# Changing a nanobody at a crystallin surface of methionines and basic residues

This site asks a binder to cover aromatic and methionine side chains while accommodating the arginines and lysines beside them, which are costly to bury without polar partners. The target is a beta/gamma crystallin 'Greek key' domain-containing protein from Euteleostomi, possibly a single domain of it.

Target sequence: MSKTTSPTNMNMGRITFYEDRNFMGRSWDCMGDCPDMHSYLSRCHSCRVHSGCFMVYDQANYMGNAYFMRRGEYGDYMNMFGWSSYIRSCRMIPMVKMSKSLYL

Starting nanobody: DVQLVESGGGLVQAGGSLGLSCAASGTIFSDANMGWYRQAPGKQREMVATSLSGDPPFYADSAKGRFTISRDNAKNTVYLQMNSLKPEDTAVYYCNYWYDLPDGGELDYWGQGTQVTVSS

Folding the sequences together gives this model.
């Protein structure tokens, strides 16, 4: 079999935001940049980064306090980061390709 | 296991430049992610620059245009060139090596840190 399946890697980052702590309540998935999350959720107490990395901000339009989120679960990020406000915007960190050597 | 050793820190005048290096040893993968973080007294550790495998570098807003991350895979070494330094850049700078495993775990290693002090 000579076929290669190394597609362009445009589906890299995914983060889910949740209304309540510990991944409870309504949720919204983001797979790119979001300049104002209030358009989708009025409150946000937890999130999961499923793949890729995101820069998150506590004000709209990528302003205010910032945190670099790697893959993981953030059940109470305001307490973890010492923030007094919800995430209000996020920016997906561009990725070209995931390495196949992840299986070492 | 991976061991990380930072070097190149020191005292520098505002407006000056400083180059940091971080040598990695042990079980090294060329496609691991590496980066630089910093922590000033009384503040949380923050990302400064990240060299994601296969991707262009990513920089914190405070570092853009002044700092450059680079990587020499033959030497398993990551560098941070810091230009136009400001007193606000004063911090302990940490090298980080990480690799996300497909099963949901991760490898995540940190150096001991190197002090950078920028005097006005």
């Amino acid at each position: 079999m000579s076929k290669t399946t190394s597609p362009t890697n445009m589906n890299m980052g995914r983060i889910t935001f949740y209304e309540d702590r510990n991944f409870m309540g309504r949720s919204w998935d983001c797979m790119g940049d979001c300049p104002d999350m209030h358009s989708y959720l009025s409150r946000c107490h937890s999130c999961r980064v499923h793949s890729g990395c995101f820069m998150v901000y506590d004000q709209a339009n990528y302003m205010g306090n910032a945190y670099f989120m790697r893959r993981g679960e953030y059940g109470d990020y305001m307490n973890m980061f010492g923030w007094s406000s919800y995430i209000r915007s996020c920016r997906m960190i561009p990725m070209v390709k995931m390495s196949k050597s992840l299986y070492l | 296991d991976v061991q990380l050793v930072e070097s190149g820190g020191g005292l520098v005048q505002a407006g000056g430049s400083l180059g940091l290096s971080c040598a990695a040893s042990g079980t090294i993968f060329s496609d691991a992610n590496m980066g630089w973080y910093r922590q000033a007294p009384g503040k949380q550790r923050e990302m400064v620059a990240t060299s994601l495998s296969g991707d262009p570098p990513f920089y914190a807003d405070s570092a853009k245009g002044r700092f450059t991350i680079s990587r020499d895979n033959a030497k398993n070494t990551v560098y941070l060139q810091m230009n136009s330094l400001k007193p606000e850049d004063t911090a302990v700078y940490y090298c980080n090596y990480w690799y996300d495993l497909p099963d949901g775990g991760e490898l995540d290693y940190w150096g001991q840190g190197t002090q950078v002090t920028v005097s006005s």

All structures and binding outcomes here are computed estimates, not measurements. Numbering is sequential along each chain and follows no antibody scheme.

Initially, the binder's CDR2 covers the target's Met55, Phe68 and Ile93, while CDR3 engages the target's Arg70 and Arg71. Each round modifies the template, meaning the best design so far.

## Round 1: leucine 52 to asparagine, tyrosine 99 to glutamate

Leu52 in CDR2 grazes the target's Ile93 and Met95; Tyr99 in CDR3 has no lasting contact. With both changes in place, the binder is predicted to outperform the template, and replaces it.

Asn52 brushes the target's Met95 and Val96, while Glu99 finds no partner. The pose shifts, separating the binder's Lys64 from the target's Arg91, which may relieve repulsion.

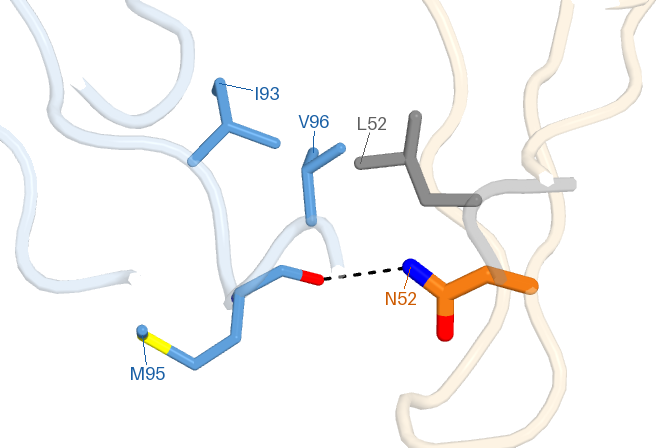
Leucine 52 to asparagine, with the old side chain gray, the new one orange, and target Ile93, Met95 and Val96 blue. In every panel, a dashed line is a polar contact in that particular model; the text follows the consensus of the predictions, so the two can differ.

## Round 2: phenylalanine 29 to histidine

Phe29 in CDR1 has no consistent target contact. Predicted binding is essentially unchanged with histidine, so the template stays. His29 only skims the target's Leu104, probably too lightly to matter.

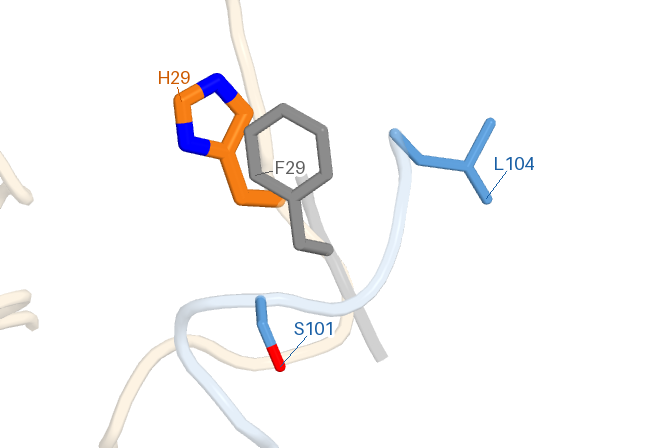
Phenylalanine 29 to histidine, with target Ser101 and Leu104.

## Round 3: aspartate 31 to leucine, aspartate 100 to glutamate

Consider this pair: Asp31 in CDR1 grazes the target's Met98 and Lys100, while Asp100 in CDR3 forms a salt bridge with the target's Arg71. Predicted affinity is sharply lowered. No reliable pose emerges, so contacts cannot explain the loss.

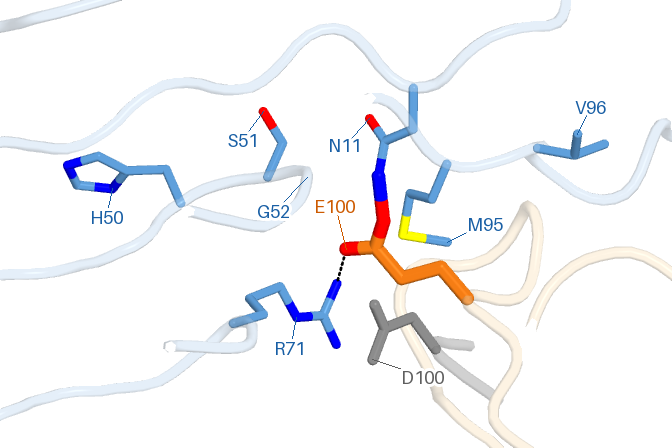
Aspartate 100 to glutamate, with target Ser51, Gly52, Arg71 and Met95.

## Round 4: aspartate 100 to tyrosine, proline 102 to leucine, glycine 104 to glutamate

In CDR3, Asp100 pairs with the target's Arg71, Gly104 hydrogen-bonds to that arginine through its backbone, and Pro102 is unengaged. For predicted binding, the combination is harmful.

In a shifted pose, Tyr100 lies against the target's Gly52, Cys53, Arg71 and Met95, Leu102 meets the target's Asn9 and Lys97, and Glu104 keeps the backbone bond. The added packing perhaps fails to repay losing the salt bridge and the bond from binder Leu101 to the same arginine.

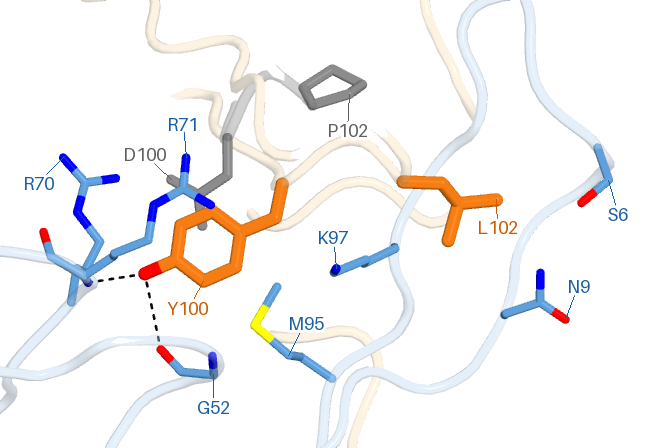
Aspartate 100 to tyrosine and proline 102 to leucine, with target Asn9, Gly52, Arg71, Met95 and Lys97.

## Round 5: asparagine 52 to leucine

Asn52 lightly touches the target's Met95 and Val96. With leucine restored, the binder is predicted to underperform the template. Leu52 merely grazes the target's Ile93. Such faint contacts explain little, but the reversal suggests that asparagine contributes to the first round's gain.

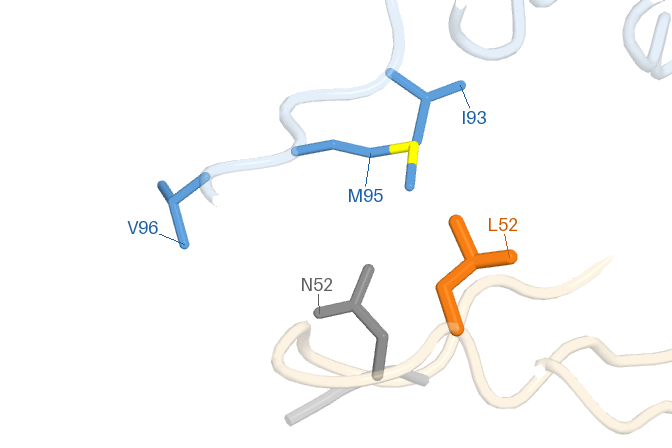
Asparagine 52 to leucine, with target Ile93, Met95 and Val96.

## Round 6: threonine 50 to glutamine, aspartate 100 to serine

Thr50 in CDR2 brushes the target's Phe68, and Asp100 pairs with the target's Arg71. Predicted binding deteriorates greatly, leaving no trustworthy pose. Serine cannot form the salt bridge and glutamine may crowd the aromatic ring, but their effects are not separated.

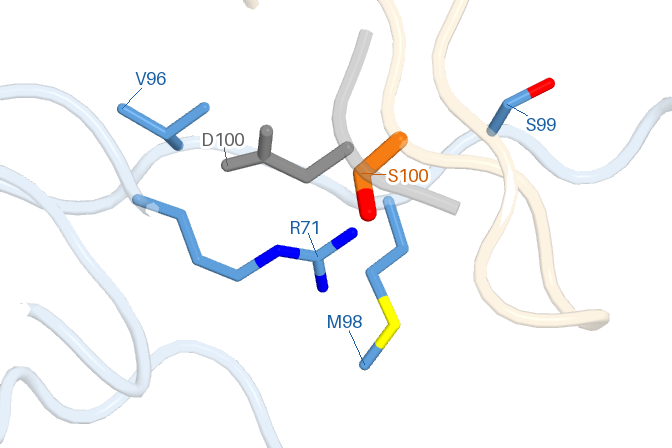
Aspartate 100 to serine, overlaid on the template's pose, with target Arg71, Val96, Met98 and Ser99.

## Round 7: asparagine 52 to leucine, proline 56 to arginine

Consider two CDR2 positions: Asn52 skims the target's Met95 and Val96, and Pro56 has no regular partner. Predicted affinity is raised, and this becomes the template.

The pose shifts, Leu52 rests on the target's Met95, and Arg56 hydrogen-bonds to the backbone of the target's Pro94. Since leucine alone is unfavorable, the change at 56 appears decisive, through either that bond or the release of proline's backbone constraint.

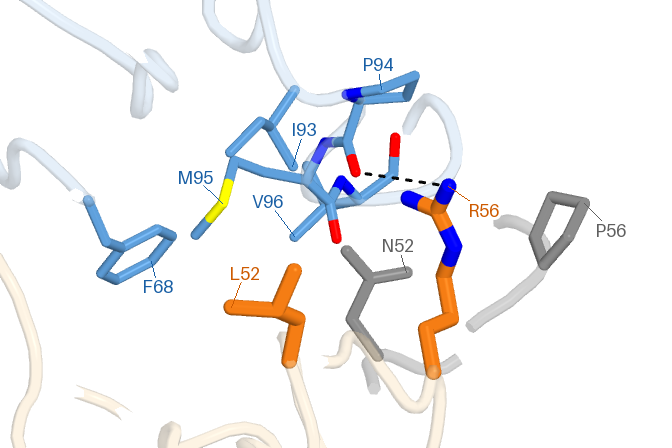
Asparagine 52 to leucine and proline 56 to arginine, with target Phe68, Pro94 and Met95.

## Round 8: asparagine 33 to aspartate, serine 53 to alanine, arginine 56 to tyrosine

Asn33 in CDR1 and Ser53 in CDR2 graze the target's Met95, while Arg56 bonds to the target's Pro94. For modelled binding, the set is harmful.

Tyr56 trades the hydrogen bond for packing, and Ala53 remains peripheral. Asp33 gains a salt bridge to the target's Arg70 as the binder's Asp108 loses its own, so the new acid may simply displace an existing partner.

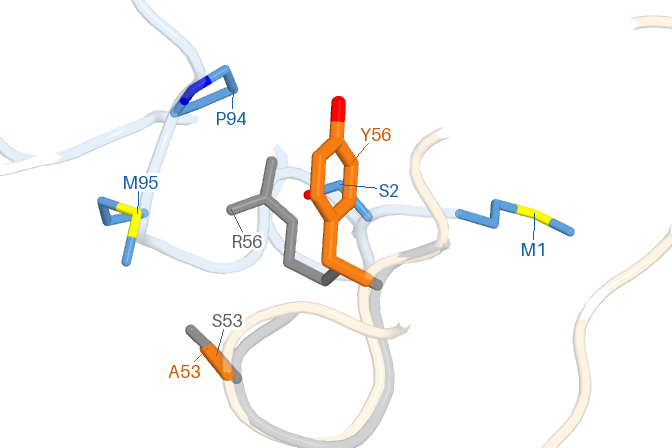
Arginine 56 to tyrosine and serine 53 to alanine, with the old binder overlaid on the new pose near target Pro94 and Met95.

## Round 9: serine 53 to alanine, glycine 54 to asparagine

Ser53 brushes the target's Met95 and Val96; its neighbor Gly54 is unengaged. With both replaced, the binder is expected to underperform the template.

The pose moves, Ala53 loses contact, and Asn54 scarcely reaches the target's Val96. Altered loop shape is a possible cause, though the contacts are inconclusive.

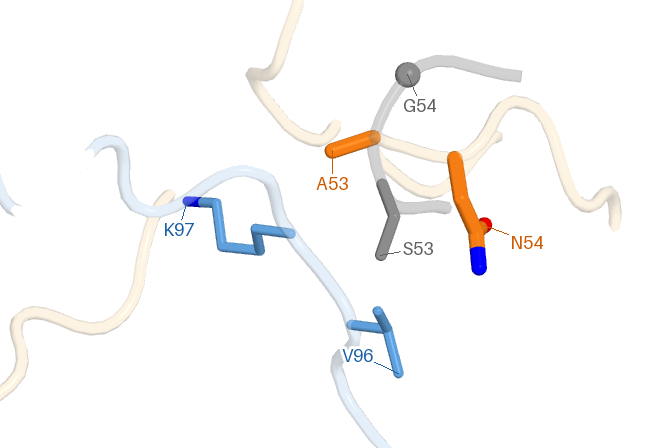
Serine 53 to alanine and glycine 54 to asparagine, with the old binder overlaid on the new pose near target Val96 and Lys97.

## Round 10: serine 53 to tyrosine, proline 102 to leucine, glycine 105 to asparagine

Ser53 grazes the target's Met95 and Val96, and Pro102 the target's Lys3. In CDR3, Gly105 bonds through its backbone to the target's Arg71. Predicted binding deteriorates severely.

In the new pose, Leu102 covers the target's Lys97 through Ser99, while Tyr53 touches little. The binder's backbone at 101 and 105 no longer bonds to the target's Arg71, a plausible source of the loss.

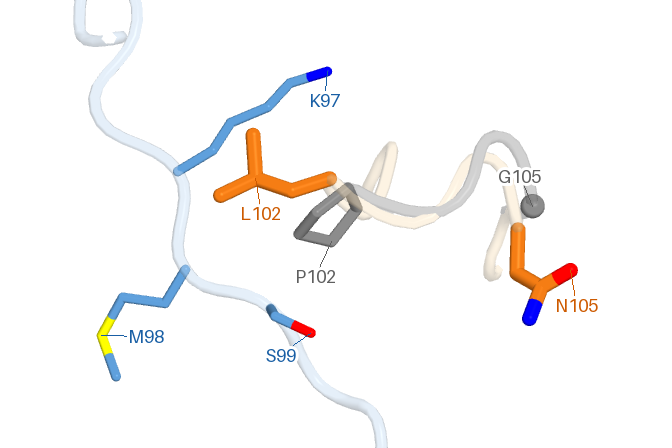
Proline 102 to leucine and glycine 105 to asparagine, with the old binder overlaid on the new pose near target Lys97, Met98 and Ser99.

## Round 11: proline 102 to glutamate

Consider Pro102 alone, in marginal contact with the target's Lys3. Glutamate raises predicted affinity and enters the template.

Glu102 lies against the target's Met98 and Ser99, making a backbone-to-backbone hydrogen bond with that methionine. The pose shifts, bringing the binder's Phe29 onto the target's Met98 and Leu102. Replacing proline frees a backbone NH, and an acid plausibly suits this lysine-rich stretch. Leucine also frees the NH, but its accompanying changes prevent a fair comparison.

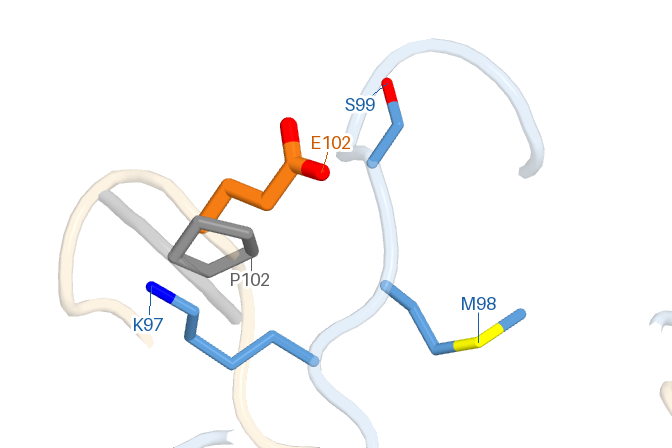
Proline 102 to glutamate, with the old binder overlaid on the new pose near target Lys97, Met98 and Ser99.

## Round 12: aspartate 100 to glutamate

Asp100 now touches the target's Met95 and hydrogen-bonds to the target's Asn11 and Met98 backbone. For predicted binding, lengthening it is inconsequential, and the template stays.

Glu100 keeps both methionine contacts and reaches the target's Ser51, Gly52 and Arg71 in place of Asn11, apparently an even trade.

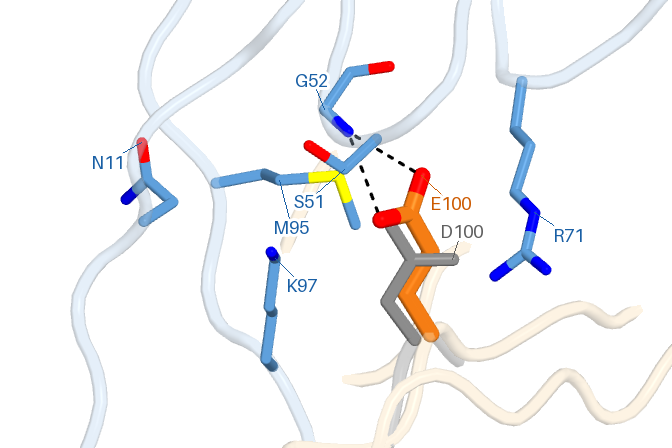
Aspartate 100 to glutamate, with target Asn11, Ser51, Gly52, Arg71 and Met95.

## Round 13: glycine 104 to valine, leucine 107 to lysine

In CDR3, Gly104 bonds to the target's Arg71 and Leu107 rests against the target's Tyr103. With these changes, the binder is predicted to underperform the template.

Val104 meets the target's Lys100 but loses the backbone bond, and Lys107 only grazes the tyrosine. The shifted pose also pulls the binder's Thr50 and Leu52 off the target's Phe68. Any of these losses could matter.

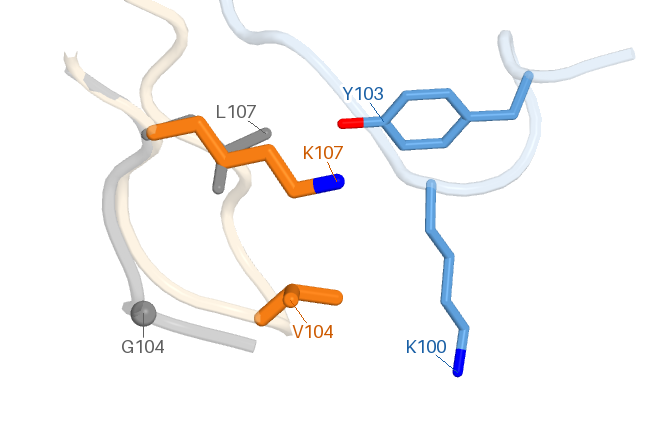
Glycine 104 to valine and leucine 107 to lysine, with the old binder overlaid on the new pose near target Lys100 and Tyr103.

## Round 14: glycine 54 to asparagine, leucine 101 to phenylalanine

Gly54 has no stable contact, while Leu101 in CDR3 sits against the target's Met98 and Lys100. Computed binding deteriorates greatly.

Asn54 stays unengaged, and Phe101 contacts the target's Arg71, Lys100 and Tyr103. The pose shifts, separating binder Leu52 from target Phe68 and binder Arg56 from target Pro94, which may account for the cost.

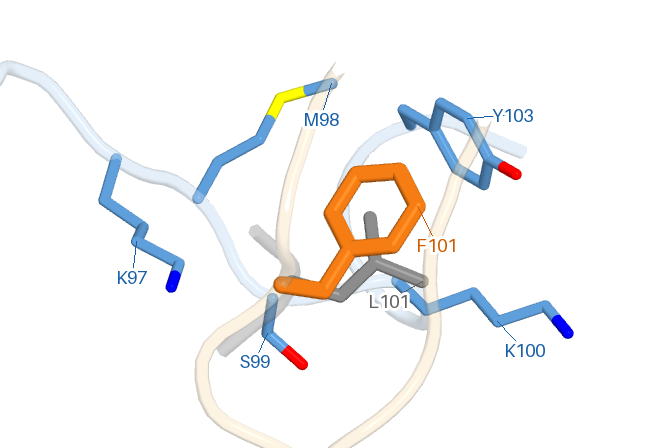
Leucine 101 to phenylalanine, with target Met98, Lys100 and Tyr103.

## Round 15: leucine 101 to phenylalanine

Consider the same replacement alone, where Leu101 meets the target's Met98 and Lys100. Predicted affinity is lowered.

Phe101 lies against the target's Met98 and Tyr103, but binder Glu106 loses its salt bridge to target Arg70, and binder Asp100 its bond to target Asn11. The larger ring probably disturbs the loop. The steeper fall in round 14 suggests Asn54 adds harm in that setting.

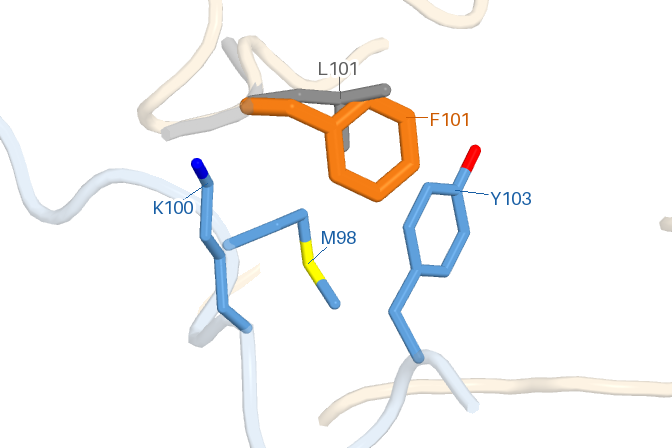
Leucine 101 to phenylalanine, beside target Met98, Lys100 and Tyr103.

## Round 16: serine 30 to lysine, phenylalanine 58 to leucine

Ser30 in CDR1 skims the target's Ser2; Phe58 in CDR2 presses against the target's Phe68 and Ile93. For predicted binding, the pair is harmful.

Lys30 finds no partner. Leu58 keeps the old contacts and adds the target's Met55, yet the binder's Thr50 and Leu52 leave the target's Phe68. The binder's aromatic ring may help organize this patch, although the lysine could also contribute.

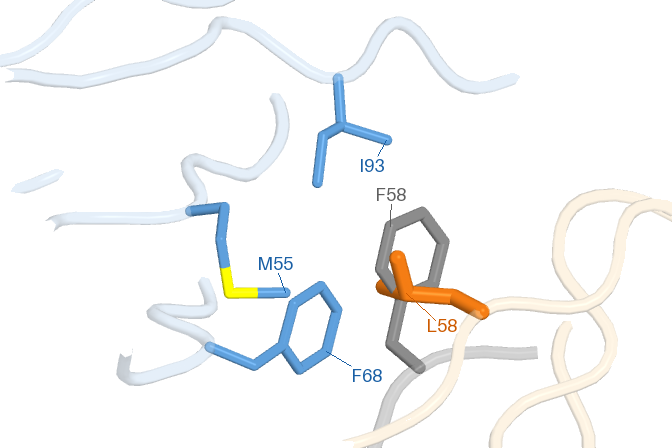
Phenylalanine 58 to leucine, with target Met55, Phe68 and Ile93.

## Round 17: aspartate 31 to leucine, glycine 54 to asparagine, aspartate 100 to glutamate

Asp31 grazes the target's Ser2, Lys3, Val96 and Met98. The binder's Gly54 is unengaged, and its Asp100 contacts the target's Asn11, Met95 and Met98. With all three changes, the binder is predicted to outperform the template, and replaces it.

Leu31 settles on the target's Met98, Glu100 repeats its round 12 contacts, and Asn54 remains free. Binder Ile28 takes over from Phe29 against target Leu102, and binder Asp103 pairs with target Lys100. Since Glu100 alone is neutral, leucine's nonpolar packing is a plausible but unisolated contributor. Leu31 and Glu100 fare badly together in round 3, so their value seems to depend on the surrounding sequence and pose.

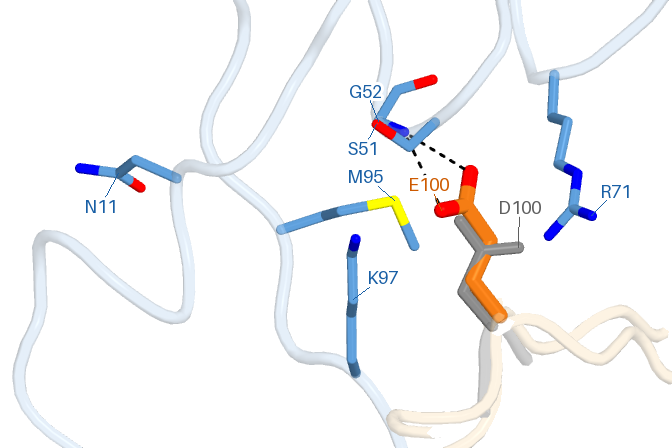
Aspartate 100 to glutamate, beside target Ser51, Gly52, Arg71 and Met95.

## What this target wants from a binder

The round 17 design is the best overall, with predicted binding far better than at the start. It carries Leu31, Asn54, Arg56, Glu99, Glu100 and Glu102, with Leu52 restored.

Final nanobody: DVQLVESGGGLVQAGGSLGLSCAASGTIFSLANMGWYRQAPGKQREMVATSLSNDRPFYADSAKGRFTISRDNAKNTVYLQMNSLKPEDTAVYYCNYWEELEDGGELDYWGQGTQVTVSS

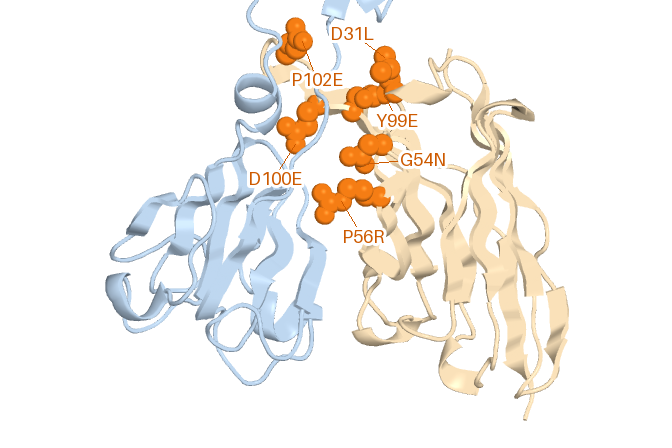
The final complex, with the target pale blue, the binder pale orange, and side chains that differ from the start as orange spheres.

The predictions favor nonpolar cover for the target's Phe68 from binder Thr50, Leu52 and Phe58, and for its Met98 from binder Leu31 and Leu101. Binder Trp98 covers target Cys53, Arg70 and Met95, while binder Leu107 meets target Tyr103.

They also favor an acidic CDR3. Binder Asp103, Glu106 and Asp108 complement the target's Lys100, Arg70 and Arg71, and acids at binder positions 100 and 102 pair their backbones with the target's Met98. Binder glycines 104 and 105 offer backbone bonds to the target's Arg71.

The predictions argue against proline at binder position 102 and phenylalanine at 101. Less certainly, because the changes come in groups, they discourage removing the acid at 100, replacing those glycines, shrinking Phe58 or putting lysine at 107. Above all, they disfavor extra packing that costs the target's arginines their polar partners without a compensating bond.